Side-chain replacements in a minibinder designed against SpoVG

The target was the septation protein SpoVG from a member of the Parcubacteria group, and the chain used may represent only one domain of it.

Target sequence: MDIEKIEIKVKIIEEKKLKAIITINFGDFVIKGFRVAESEYPNERGDKLWITPPSYRDGSGRYHPIFFMPDKELWEQLKKKMWDEYYRQLNEYHKKRFDLTDDNIPIIN

Starting binder sequence: QPPYERYPLPGRPDDATISLDFKDGRALIQIRSNRRPEPGTRRYLAKSEGMSLEEIRRVADHLARVFLQ

The predicted pose of the binder on its target:
Amino acid sequence: MDIEKIEIKVKIIEEKKLKAIITINFGDFVIKGFRVAESEYPNERGDKLWITPPSYRDGSGRYHPIFFMPDKELWEQLKKKMWDEYYRQLNEYHKKRFDLTDDNIPIIN
Amino acid sequence: QPPYERYPLPGRPDDATISLDFKDGRALIQIRSNRRPEPGTRRYLAKSEGMSLEEIRRVADHLARVFLQ
């Protein structure tokens, strides 16, 4: 698997618990339903956020992941790619929503 | 009159301080790093009209974390 060729699409949600939905394009197929959600533990960037794979809920209420990557090193690389794209899109989301400008603002006493 | 406030970055109080100054439907967000004295300050002007204080704090906290990376 060539991680460099995988495309990550992030849709920013910015709700209380659910921050984003992630779609992964592997080329010949696409997996939807990865989520960025509030967590009690910090991620590798220091934010209390976590990526959960898509899951289904059975008739007894248990959740079963429908995506599993046995190669831990590839999984960590894929997660890094997802986090990189999440933060890039979050920055664009904030720029648009708050009409942000930077570094050229006079100092306010 | 819009509030002014200054607070340490939540979760990383020794690393940065955030100042918010509200005027004319805008917020001046100033981030002062305690870990990066040069350049130790980053400033943003944000639309604040129609936004809650919580929303403005949230974007300011995010900007501070990006600055500290």

The site considered here comprised a helical stretch of the target (Tyr87 to Phe98), the C-terminal tail that follows it (Asp99 to Asn109), and loop residues Glu14 and Arg45 to Asp47. All structures and binding effects below were computed, and however reasonable they appear, none was measured.

The 69-residue binder began without a reliably modelled position on the target. A script chose replacements in the binder, and each mutant was compared with the incumbent, the best design up to that point.

Leu63→Ile, in the binder's helix, was predicted to destabilize the complex. The replacement kept the size and hydrophobicity of the side chain but moved its branch closer to the backbone. Neither form docked convincingly, so no contact could account for the difference, and the mutant was dropped.

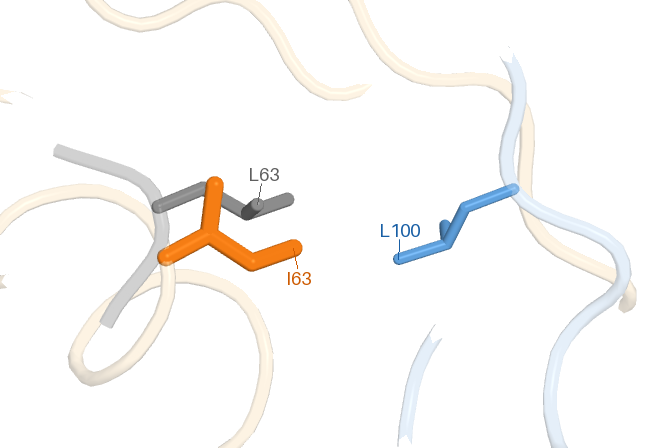
Leu63→Ile near target Leu100, with the old side chain in gray, the new one in orange and target residues in blue. Dashes in these pictures mark polar contacts in a single prediction; only those that persist from model to model count as bonds in the text.

Arg65→Lys/Gln69→Met left the predicted stability essentially unchanged. The first replacement preserved a positive charge in the helix, and the second made the terminal residue nonpolar. The binder's placement remained uncertain, and neither was retained.

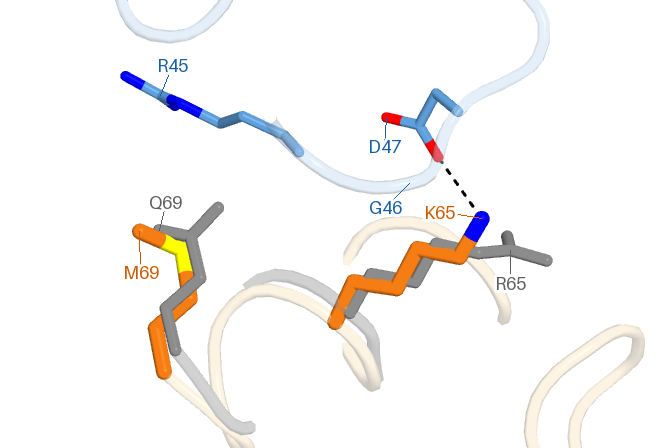
Arg65→Lys/Gln69→Met with target Arg45, Gly46 and Asp47.

Destabilization was predicted for Lys47→Asn, in the binder's fourth strand. A long cationic side chain became a short neutral amide, but with no dependable binding mode for either, the cause could not be traced. Lys47 stayed.

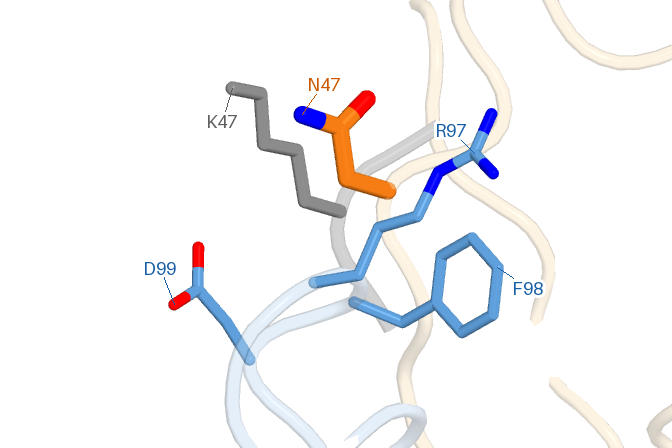
Lys47→Asn with target Arg97, Phe98 and Asp99.

Leu28→Glu/Gln69→Asn was also predicted to destabilize the complex. It put a charge in place of a hydrophobic residue in the third strand and shortened the terminal amide. Again there was no credible interface to examine, and the starting design remained the incumbent.

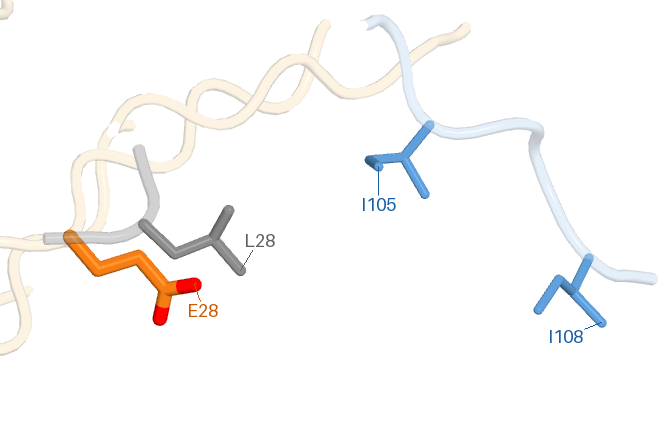
Leu28→Glu with target Ile105 and Ile108.

For Arg42→Lys/Glu55→Phe, the prediction was a less stable complex. The fourth strand kept its positive charge, while the helix exchanged an acid for an aromatic ring. The mutant found no well-defined position, leaving the result unexplained, and it was discarded.

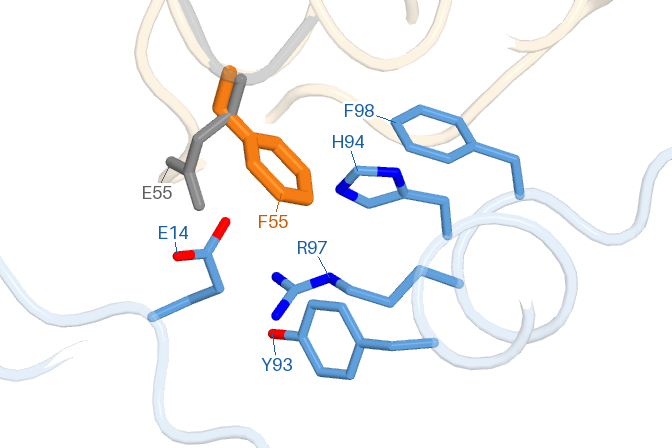
Glu55→Phe, with the old binder laid onto the new pose, beside target Glu14, Tyr93, His94, Arg97 and Phe98.

Arg42→Lys/His62→Glu was predicted to stabilize the complex greatly, and it became the incumbent. A defined interface now appeared. Binder Lys42 formed a salt bridge with Asp102 of the target tail, while binder Glu62 rested against Leu90 and hydrogen bonded to His94 on the target helix. A carboxylate suits a histidine donor, and this pairing apparently outweighed its proximity to the like-charged target Glu14. Lys42 had not sufficed alongside Phe55, but this double mutant alone could not apportion the credit.

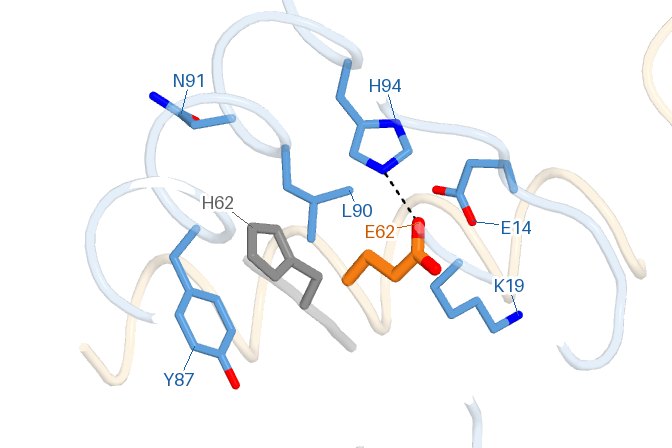
His62→Glu with target Glu14, Lys19, Tyr87, Leu90, Asn91 and His94.

Asp21→Leu/Leu45→Lys was predicted to destabilize the complex severely and was rejected. In the incumbent, Asp21 of the second strand lay against target Ile108, and Leu45 of the fourth strand made a backbone hydrogen bond with target Thr101. The mutant had no reliable binding mode. Lysine can make the same backbone bond, so any harm at position 45 presumably came from its charged side chain, although the replacement at 21 may equally have been responsible.

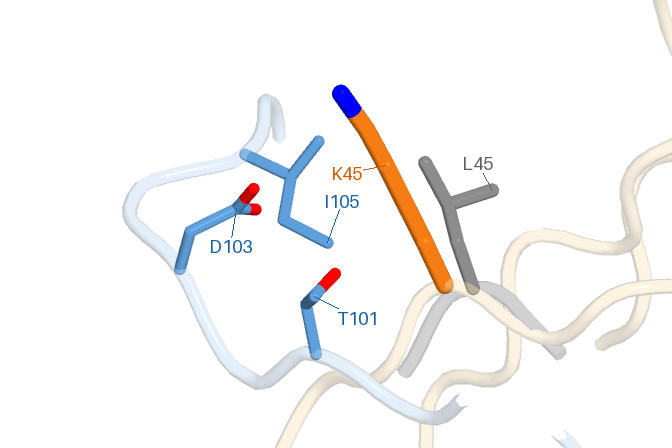
Leu45→Lys with target Thr101, Asp103 and Ile105.

With Glu62→His/Val66→Ile, both in the helix, the complex was predicted to be less stable. The restored histidine contacted target Leu90 and His94 but lacked the glutamate's hydrogen bond. Val66 had sat against target Leu90 and Asn91, whereas the larger isoleucine only grazed Asn91. The binder shifted, gaining contacts from Lys47 and Ile56 to target Phe98 and a salt bridge from Glu55 to target Arg97, while its Arg12 lost hold of the target's Arg45 to Asp47 loop. The exchange seems to have been unfavorable, though neither replacement could be blamed individually. The incumbent stood.

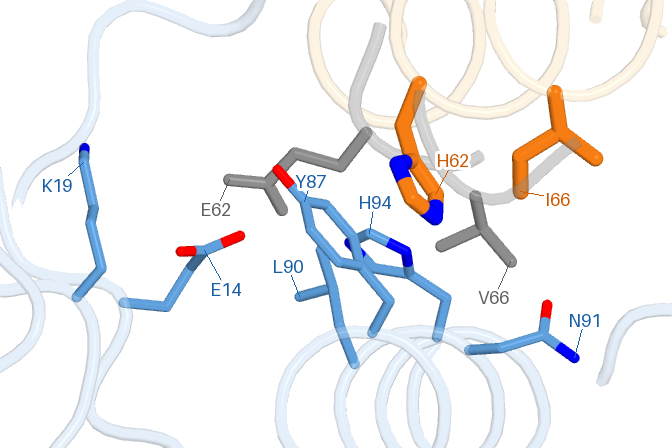
Glu62→His/Val66→Ile with target Glu14, Lys19, Tyr87, Leu90, Asn91 and His94.

Tyr44→Phe, which removed a single hydroxyl from the fourth strand, was predicted to destabilize the complex. Both rings lay against target Leu100. Elsewhere, binder Lys42 lost its salt bridge to target Asp102, and binder Glu55 gained one to target Arg97. The hydroxyl may have helped to seat the strand, but it had no evident hydrogen bond to the target, so the contacts explained the loss only in part. Tyrosine was kept.

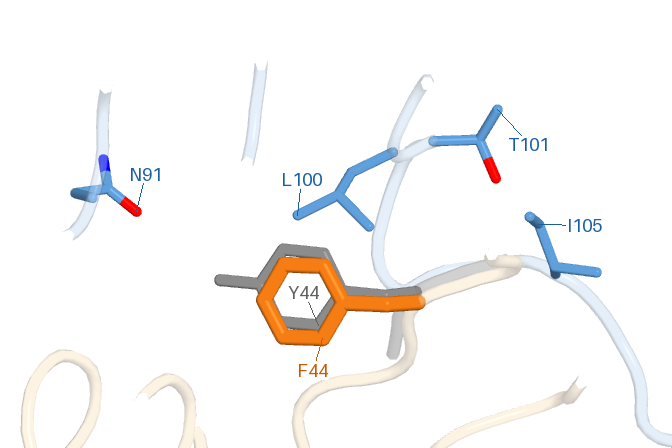
Tyr44→Phe with target Asn91, Leu100, Thr101 and Ile105.

A large destabilization was predicted for Tyr44→Ser, and it was not adopted. Serine kept a hydroxyl but gave up the ring that had covered target Leu100, and the binder no longer settled in a definite position. Together with the milder effect of phenylalanine, this suggested that the ring supplied most of the tyrosine's value and the hydroxyl added to it.

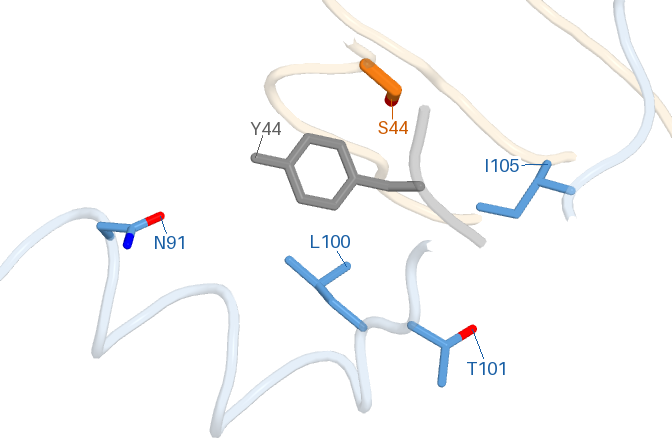
Tyr44→Ser, laid onto the earlier design's pose, with target Asn91, Leu100, Thr101 and Ile105.

Arg43→Tyr/Val59→Lys was predicted to destabilize the complex strongly. Arg43, in the fourth strand, had lain along target Ile105 and Ile107, and Val59, in the helix, had met target His94 and Phe98. No convincing interface survived. A rigid ring may have fitted poorly between the isoleucines, or a charge may have been unwelcome against the target's aromatic side chains. Both replacements were set aside.

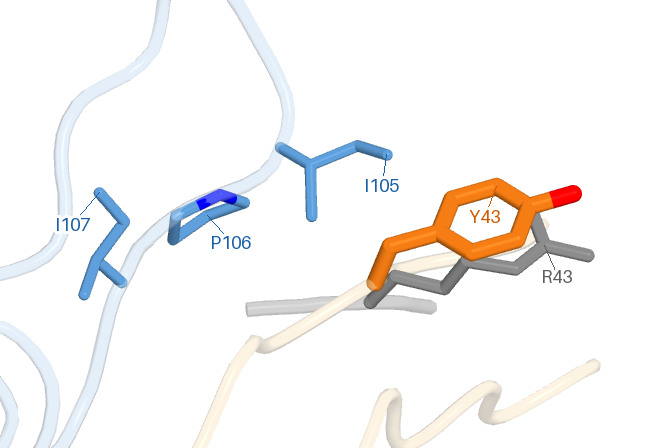
Arg43→Tyr with target Ile105, Pro106 and Ile107.

The mutant Arg12→Lys/Gly40→Ala was predicted to stabilize the complex and took over as the incumbent. In its binder loop, Lys12 reproduced the arginine's contacts with the target: a hydrogen bond to the Arg45 backbone, packing against Gly46 and a salt bridge with Asp47. Position 40, in the fourth strand, made no persistent target contact in either form. The close approach of binder Glu62 to target Glu14 disappeared in this model. Reduced repulsion, or a stiffer strand once glycine was gone, might have helped, but the two replacements were not separated.

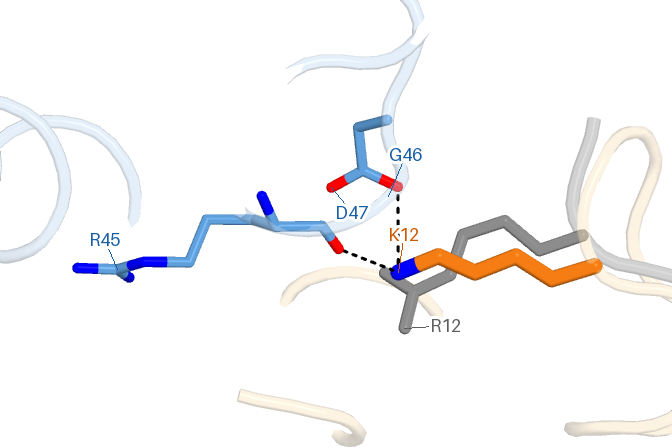
Arg12→Lys with target Arg45, Gly46 and Asp47.

Leu63→Ile, applied to this incumbent, was predicted to stabilize the complex and was carried forward. Isoleucine contacted target His94 and Leu100 just as leucine had. Nearby, binder Val59 lost its packing against His94, and binder Glu62 its packing against Leu90 and His94, so the gain was not evident from the contacts. The same replacement had been unfavorable in the starting design, which suggests that its shape was useful only once the helix had a settled place on the target.

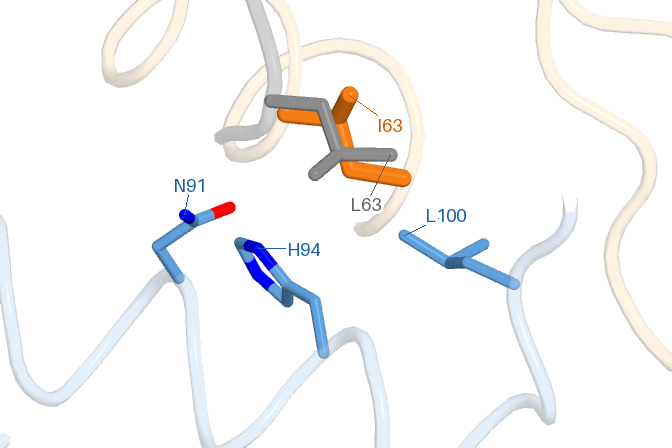
Leu63→Ile with target Asn91, His94 and Leu100.

Arg43→Phe brought a large predicted destabilization and was discarded. The arginine's packing against target Ile105 and Ile107 gave way to an uncertain placement of the whole binder. Although a hydrophobic ring might seem suited to two isoleucines, this result agreed with the earlier tyrosine-containing mutant. The position probably favored a long, flexible chain that could lie along them while leaving its charged tip in solvent.

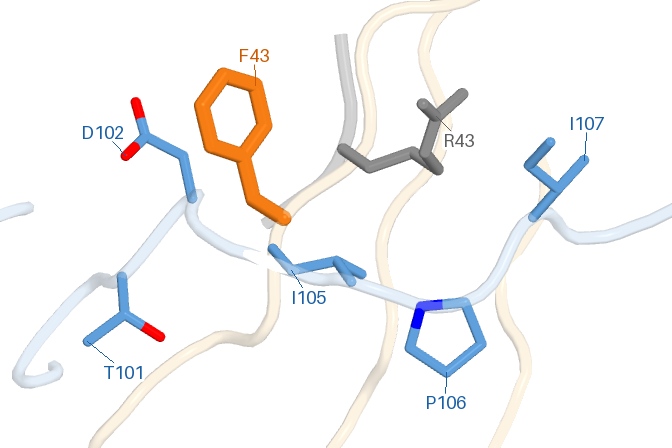
Arg43→Phe, laid onto the earlier design's pose, with target Thr101, Asp102, Ile105, Pro106 and Ile107.

For Leu45→Ile/Ala46→Glu, the complex was predicted to be far less stable. Binder Leu45 had combined its backbone bond to target Thr101 with packing against Ile105, while binder Ala46 lightly brushed target Phe98 and Leu100. The mutant could not be placed with confidence. A bulky acid beside those hydrophobic residues, close to target Asp99, was a plausible cause, but altered branching at position 45 could also have disturbed the strand. Neither replacement was kept.

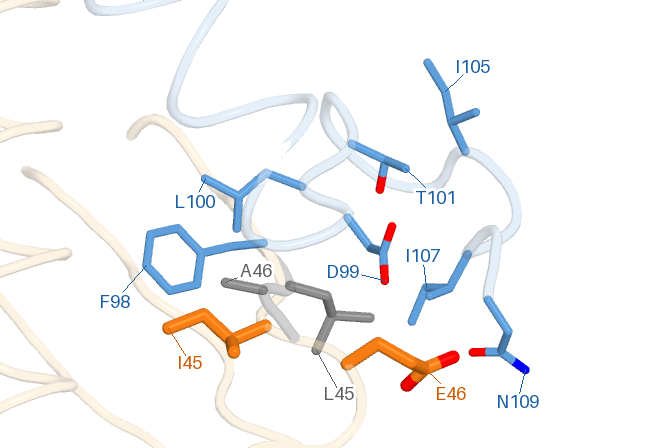
Leu45→Ile/Ala46→Glu with target Phe98, Asp99, Leu100, Thr101, Ile105, Ile107 and Asn109.

Glu62→Asn was predicted to destabilize the complex markedly, leaving the incumbent in place. In the incumbent, the glutamate hydrogen bonded to target His94 and once more lay near target Glu14. Asparagine removed that repulsion, but it bonded instead to the target's Tyr87 backbone and rested on Leu90, and the binder shifted. Binder Lys12 moved from the target's Arg45 backbone and Gly46 to the Glu44 backbone and packed against Arg45. Binder Arg43 gained a backbone bond with target Asp103, while binder Arg6 lost its bond to target Asn109. Since the mutants with histidine or asparagine here both lost the His94 hydrogen bond and shifted, that bond probably helped to fix the helix in register.

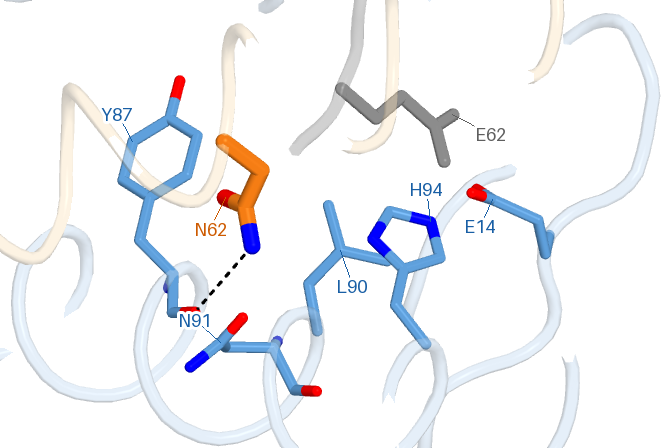
Glu62→Asn with target Glu14, Tyr87, Leu90, Asn91 and His94.

The best design overall carried Arg12→Lys/Gly40→Ala/Arg42→Lys/His62→Glu/Leu63→Ile. It was predicted to form a far more stable complex than the starting binder, with a confidently modelled interface.

Final binder sequence: QPPYERYPLPGKPDDATISLDFKDGRALIQIRSNRRPEPATKRYLAKSEGMSLEEIRRVADEIARVFLQ

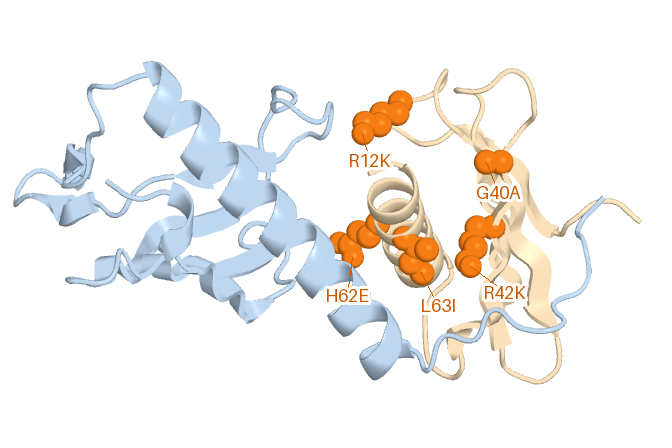
The final complex, with the target in pale blue, the binder in pale orange and side chains differing from the start as orange spheres.

Taken together, the predictions favored a binder that held the target's tail with a strand and its helix with a helix. Along the tail, binder residues 45 and 47 made backbone bonds with target Thr101 and Phe98. The preferred side chains were tyrosine at binder position 44 against target Leu100, flexible arginine at 43 across Ile105 and Ile107, leucine at 45 against Ile105, and lysine at 42 opposite Asp102. Binder Pro3, Ser19, Leu28 and Gln30 surrounded target Ile108, and Arg6 bonded to the Asn109 backbone, although these contacts were not tested singly.

On the helical side, the models favored glutamate at binder position 62 as a partner for target His94, even with Glu14 nearby. Around it were aliphatic residues: Val59 against target Phe98, Ile63 against His94 and Leu100, and Val66 against Leu90 and Asn91. Positive charges at binder positions 12 and 65 complemented target Asp47. The predictions argued most directly against an aromatic ring at 43, loss of the ring or hydroxyl at 44, and a short neutral amide at 62. Charges at 45, 46 or 59 also appeared best avoided, though that evidence came only from double mutants.